# Design review: a nanobody against the NRP-A DCD domain

The target was the DCD domain of NRP-A, a protein from soybean (Glycine max).

Target sequence: ETIGGYIFVCNNDTMAENLQRQLFGLPPRYRDSVRTITPGLPIFLYNYSTHQLHGIFEAASFGGSNIDPTAWEDKKCPGESRFPAQVQVITRKVCEPLEEDSFRPILHHYDGPKFRLELSVPEALSLLDIFAN

Starting nanobody, 118 residues: EVQLVESGGGVVQPGRSLRLSCAASGFTIREYNMHWVRQAPGKGLEWIGNILSDGMTKYNPSLKSLVTISRDDSTNTLYLQMNSLRAEDTAIYYCARGFFYDDALDYWGKGTLVTVSS

The predicted pose of the binder on its target:
């Protein structure tokens, strides 16, 4: 099944490294879903410290595991990234970040504040539309 | 280097209160979801609760009325306030760091022993 886009997650500690490396990463449990990412897919970055969604990025690679194993490397476990579910990205368009209230209704939500990171085609198109405004 | 160091444990009488501290270094505590977990002798790990980066807290329903988790961002320190302590609260108390509120806990402290005994 083709996905429409993907949201990666960061916090204030990790956001600069995500952007500087042009590499987004998630914890190991996301490996399988991140592997479905293909080049050109819309990618977004959610900062859970600020509750803002940043975009628009796009995949510059297939999603994969340990594309850069030194990114977010645990010094006690060399060669193992703490966020191994990775994709290389490029900026498609620099947009103002979205506040959570504006994008939250578009997303598929679980219990509490958590939402699904893998976006359906309609969800991704809706986010792109909000960023265009 | 990420480190978590718990303190404030010791022997305490039933019915008393105790505040545990967890000093964090190598990261900014406000940026992560922080957890308290305990292990009673011969038992498995029991989750006590967490505090999210925005300050929201969630507690184990069985402990909700007895504990309070707080954080001091200026000292990079996590706290656990425990009230009305009972013998069953005897345990090693750990603090731990999470990336997302239901993600695996990636760094743990060494623990601090609390013994509730007359």

The modelled site on the target consisted mostly of loops, including N11 to T14, Y48, S49, F83 and P113 to F115, with strand residues such as V9 and C10 and the helical R29 and Y30. Numbering is sequential along each chain and follows no antibody scheme.

All structures and binding effects here came from computation, not experiment. Each mutant was built on and compared with the template, meaning the best design up to that point.

## M56R

M56, in CDR2, had no assignable contacts because the starting design lacked a reliable pose. The predicted affinity of the M56R mutant, set against the template, came out about even. Its placement was equally uncertain, and the mutation was not kept.

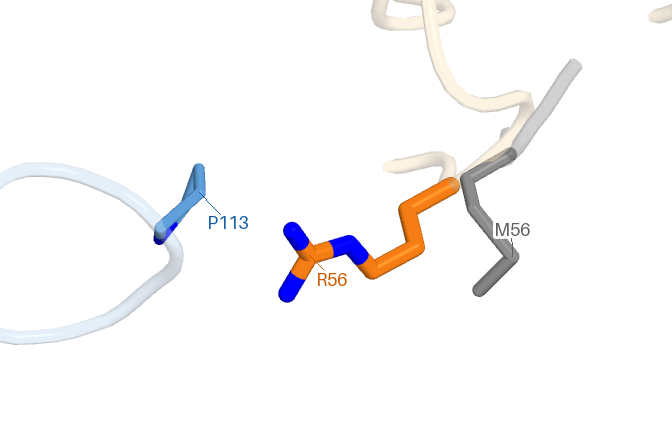
M56R near target P113, with the old side chain gray, the new one orange and the target blue. In every panel, a dashed line is a polar contact in that particular model; the text counts only contacts that most of the models share.

## E31D, N33D, M56R and F100P

These mutations spanned all three CDRs of the still unplaced starting design. In terms of predicted binding, they made the nanobody far superior to the template, and all four were carried forward.

In CDR1, D31 hydrogen-bonded to target S49 and, through its backbone, to N11, though it lay near the like-charged D13. D33 hydrogen-bonded to target Y48 and formed a salt bridge with K114. P100, in CDR3, rested against target Y48, while R56 met target P113 close to the positive R104. Charge pairing and a stiffer CDR3 may both have helped, but no single mutation could be credited.

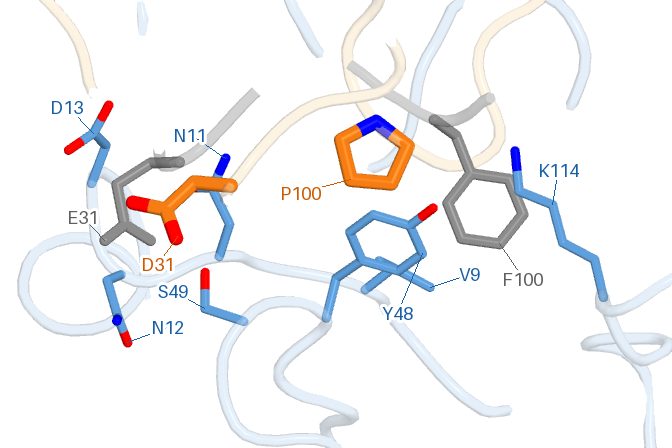
E31D and F100P with target N11, D13, Y48, S49 and K114.

## F99S

F99, in CDR3, lay against target C10 and F83. With F99S, predicted affinity was greatly diminished versus the template. The mutant had no dependable pose, probably because a small polar serine could not cover that hydrophobic patch.

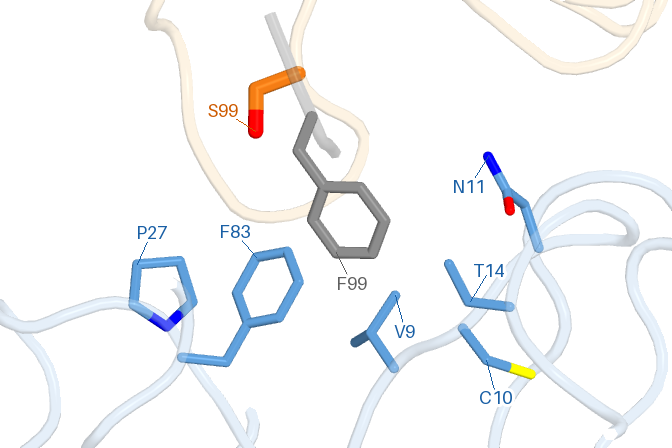
F99S with target V9, C10, P27 and F83.

## G98S

G98, in CDR3, made no lasting contact with the target. The modelled affinity of the G98S mutant came out ahead, and it became the template. S98 also made no steady contact, and binder Y101 stopped packing against target Y30, so the contacts did not explain the gain. Serine may have restricted the loop's flexibility.

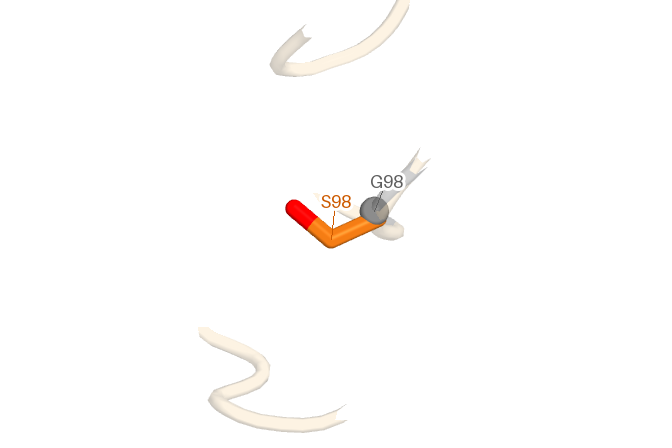
G98S, with no target residue close enough to draw.

## Y101V

Y101, in CDR3, nestled among target V9, Y48, K114 and L117. Its backbone hydrogen-bonded to target Y30, and its side chain to the backbone of F115. For binding, Y101V was predicted to make the nanobody far inferior to the template.

V101 instead touched target P27, Y30 and Y48, with a backbone hydrogen bond to R29, and binder D33 lost its bonds to target Y48 and K114. Valine presumably lacked both the reach and the hydroxyl to anchor the loop.

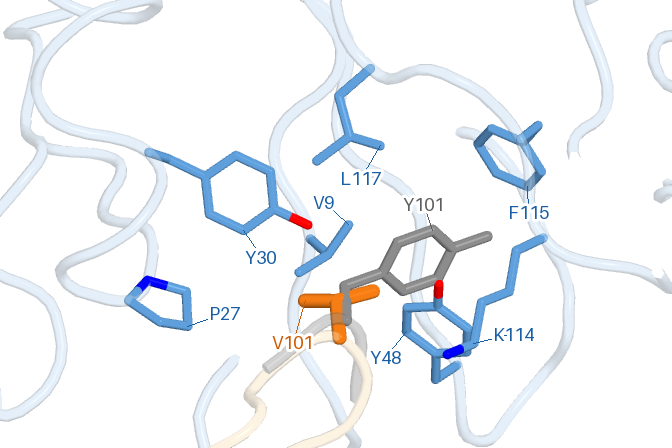
Y101V with target V9, P27, Y30, Y48, K114, F115 and L117.

## F99I

In this template, F99 covered target C10, P27 and F83. F99I left computed affinity sharply diminished. Of those partners I99 kept only F83, and CDR1 lost contacts with target N11 and D13. A new salt bridge from binder K58 to target D111 evidently did not compensate. Hydrophobicity alone seemed insufficient without the broad ring.

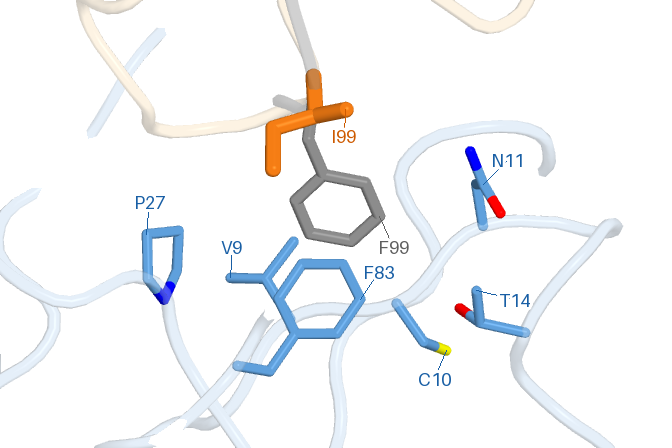
F99I with target V9, C10, P27 and F83.

## D33I, Y101F, D102Y and D106W

D33 bonded to target Y48 and K114, and Y101 reached the target's F115 backbone. Further along CDR3, D102 touched target P27, while D106 had a backbone hydrogen bond to target K76 and a salt bridge with R82. The mutant's predicted affinity came out far behind the template's, and it could not be placed reliably. Removing several polar anchors together was a plausible cause, though their effects could not be separated.

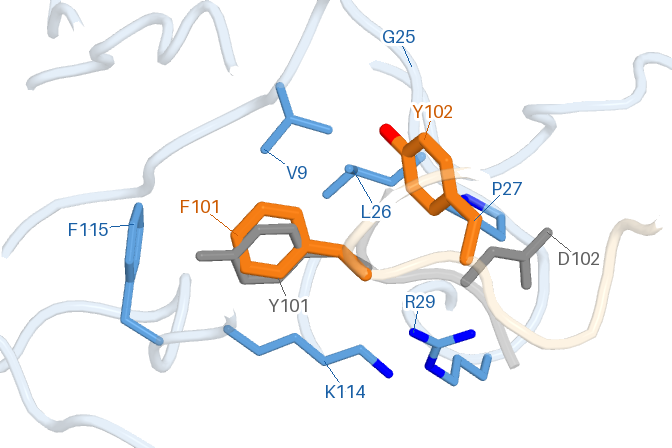
Y101F and D102Y with target V9, P27, R29, K114 and F115.

## F99T

The F99 ring sat against target C10, P27 and F83. In modelled binding, F99T made the nanobody much inferior to the template. No convincing pose emerged. Like serine and isoleucine, threonine probably left the ring's space underfilled.

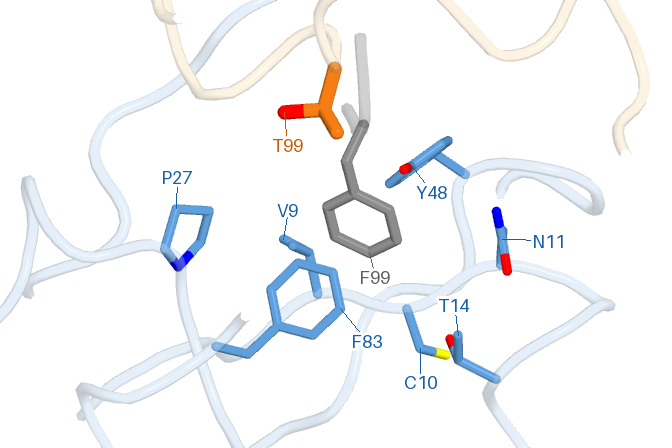
F99T with target V9, C10, P27, Y48 and F83.

## Y32T, S53V, R56V and Y101M

Y32, in CDR1, packed against and hydrogen-bonded to target D13. In CDR2, S53 met target Y48 and R56 met target P113, while Y101 lay among target V9, Y48, K114 and L117. Expected affinity was heavily diminished versus the template, and the binding mode became uncertain. Losing both tyrosines may have mattered, but this mutant isolated none of its changes.

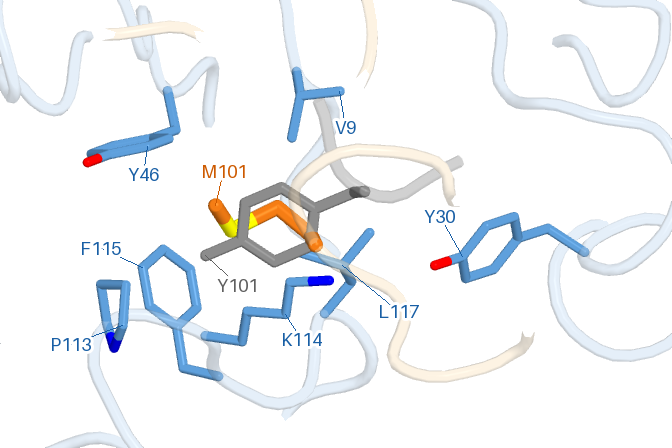
Y101M with target V9, Y30, K114, F115 and L117.

## P100L

P100 leaned on target Y48. The computed affinity of the P100L mutant, set against the template, came out far behind. No trustworthy pose remained. Leucine may have been too bulky, or may have released a bend that proline held in CDR3.

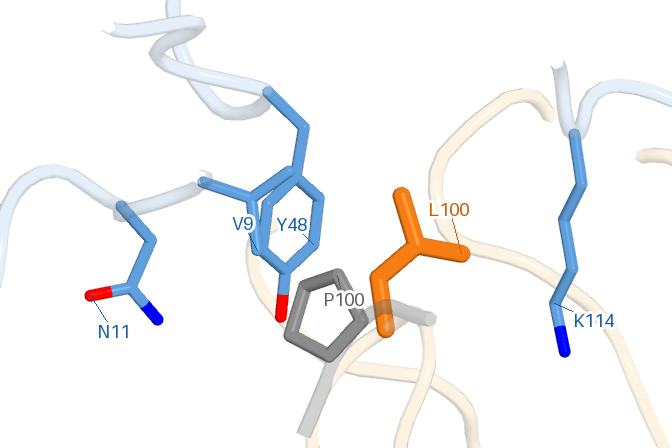
P100L with target V9, N11, Y48 and K114.

## P100I

Isoleucine replaced the same proline beside target Y48. In terms of predicted binding, P100I made the nanobody far inferior to the template. I100 touched target V9 and Y48 and made a backbone hydrogen bond to K114. However, binder D33 lost its salt bridge, and Y32 and Y101 lost packing against target D13 and Y48 respectively. This suggested that proline helped position the surrounding interface.

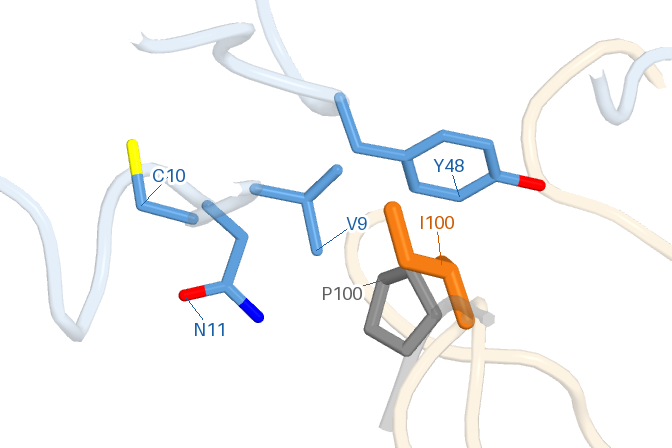
P100I with target V9, C10, N11 and Y48.

## S53F

S53 sat against target Y48 and hydrogen-bonded to it through the backbone. After S53F, modelled affinity was greatly diminished versus the template. The nanobody had no reliable placement, perhaps because a phenyl ring could not fit where the chains approached so closely.

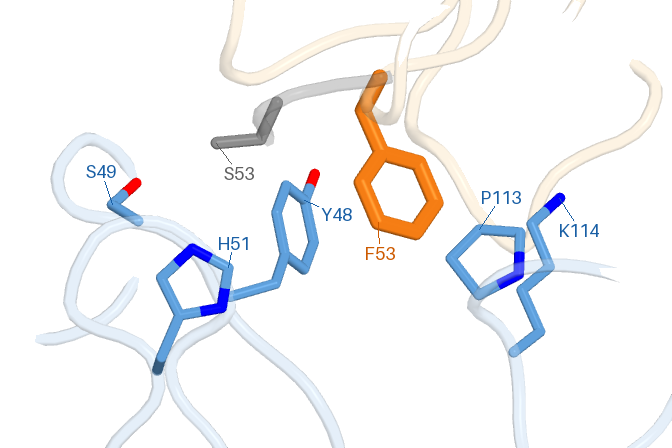
S53F with target Y48, S49, H51, P113 and K114.

## L52M

L52, in CDR2, rested on target P113. The predicted affinity of the L52M mutant came out about even, so the template was unchanged. M52 kept that contact, while binder R56 lost its own with P113 and K58 gained a hydrogen bond to the target's D111 backbone. Either hydrophobic side chain appeared adequate.

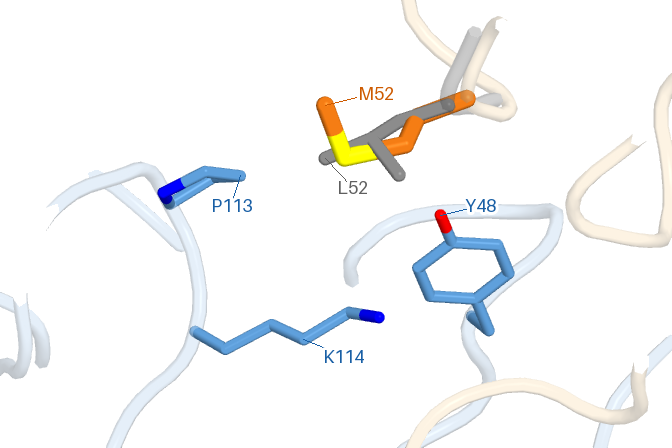
L52M with target Y48, P113 and K114.

## R56V

R56 touched target P113, with its charge near target R104. In computed binding, R56V made the nanobody slightly superior, and the mutant became the template. V56 preserved the P113 contact, so the small gain plausibly came from relieving repulsion between the arginines.

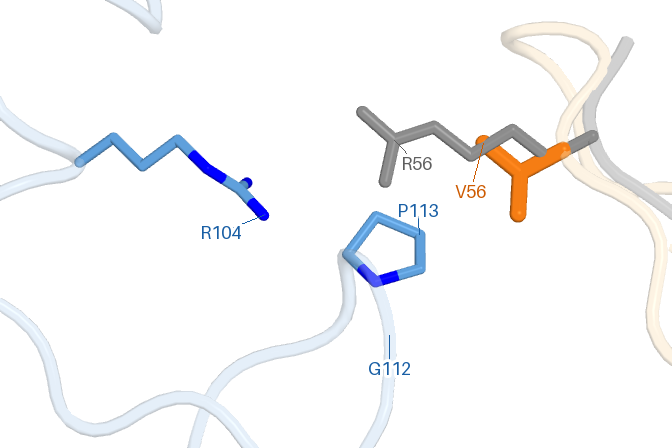
R56V with target R104, G112 and P113.

## D54N

D54, in CDR2, only grazed target H51 and P113. With D54N, predicted affinity was roughly retained, and the template stayed. N54 remained just as peripheral, although binder R30 lost its hydrogen bond to the target's S49 backbone. The charge at position 54 seemed to matter little.

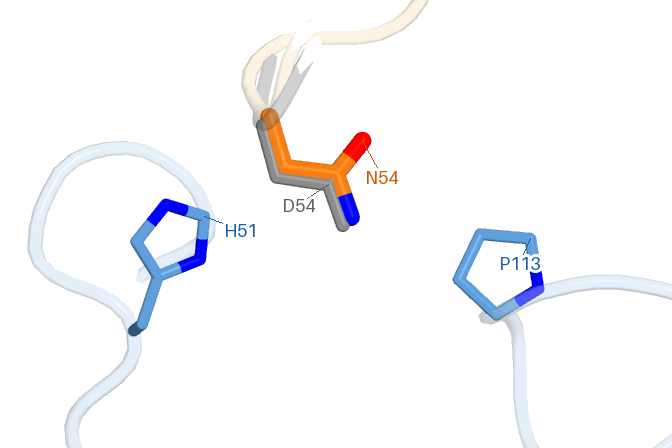
D54N with target H51 and P113.

## P100M

P100 again started out against target Y48. The modelled affinity of the P100M mutant came out far behind the template's. M100 contacted target Y48 and K114, with a backbone hydrogen bond to Y48. CDR1 contacts shifted, however, and binder D33 lost its hydrogen bond to that tyrosine. As with isoleucine, new contacts apparently could not replace proline's shape.

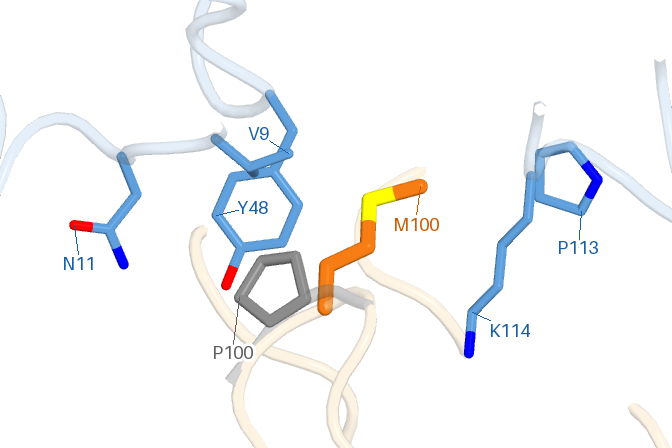
P100M with target V9, N11, Y48, P113 and K114.

## E31D, N33D, M56V, G98S and F100P together

The best design overall was the R56V mutant, which differed from the start by these five mutations. It was predicted to bind far better than the start, with a confidently modelled interface.

Final sequence: EVQLVESGGGVVQPGRSLRLSCAASGFTIRDYDMHWVRQAPGKGLEWIGNILSDGVTKYNPSLKSLVTISRDDSTNTLYLQMNSLRAEDTAIYYCARSFPYDDALDYWGKGTLVTVSS

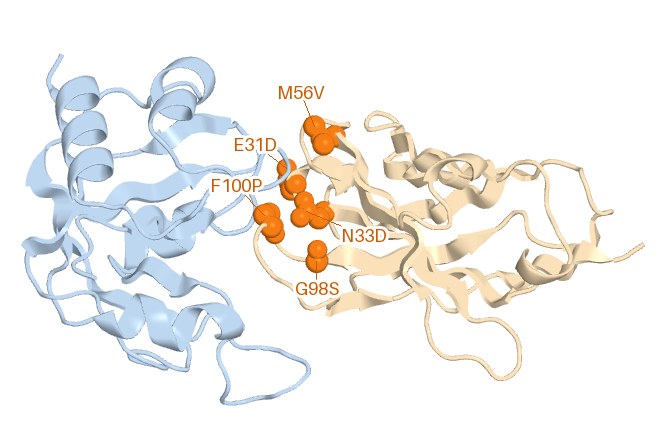
The final complex, with the target pale blue, the binder pale orange and side chains that differ from the start as orange spheres.

The predictions favored an interface centered on binder F99, P100 and Y101. Position 99 called for an aromatic ring over target V9, C10, P27 and F83, and position 100 for proline against target Y48. At 101, tyrosine combined hydrophobic packing with a hydrogen bond to the target's F115 backbone. Just before these, serine was preferred to glycine at 98.

In CDR1, the favored design paired D31 with target N11 and S49, Y32 with target D13, and D33 with target Y48 and K114, though none of these positions was varied alone. In CDR2, the predictions favored a small residue at 53 and hydrophobic side chains at 52 and 56 against target P113, while 54 accepted aspartate or asparagine.

The changes to avoid, on these predictions, were smaller nonaromatic residues at 99 or 101, larger hydrophobic residues in place of P100, bulk at 53 and, more mildly, a positive charge at 56 near target R104.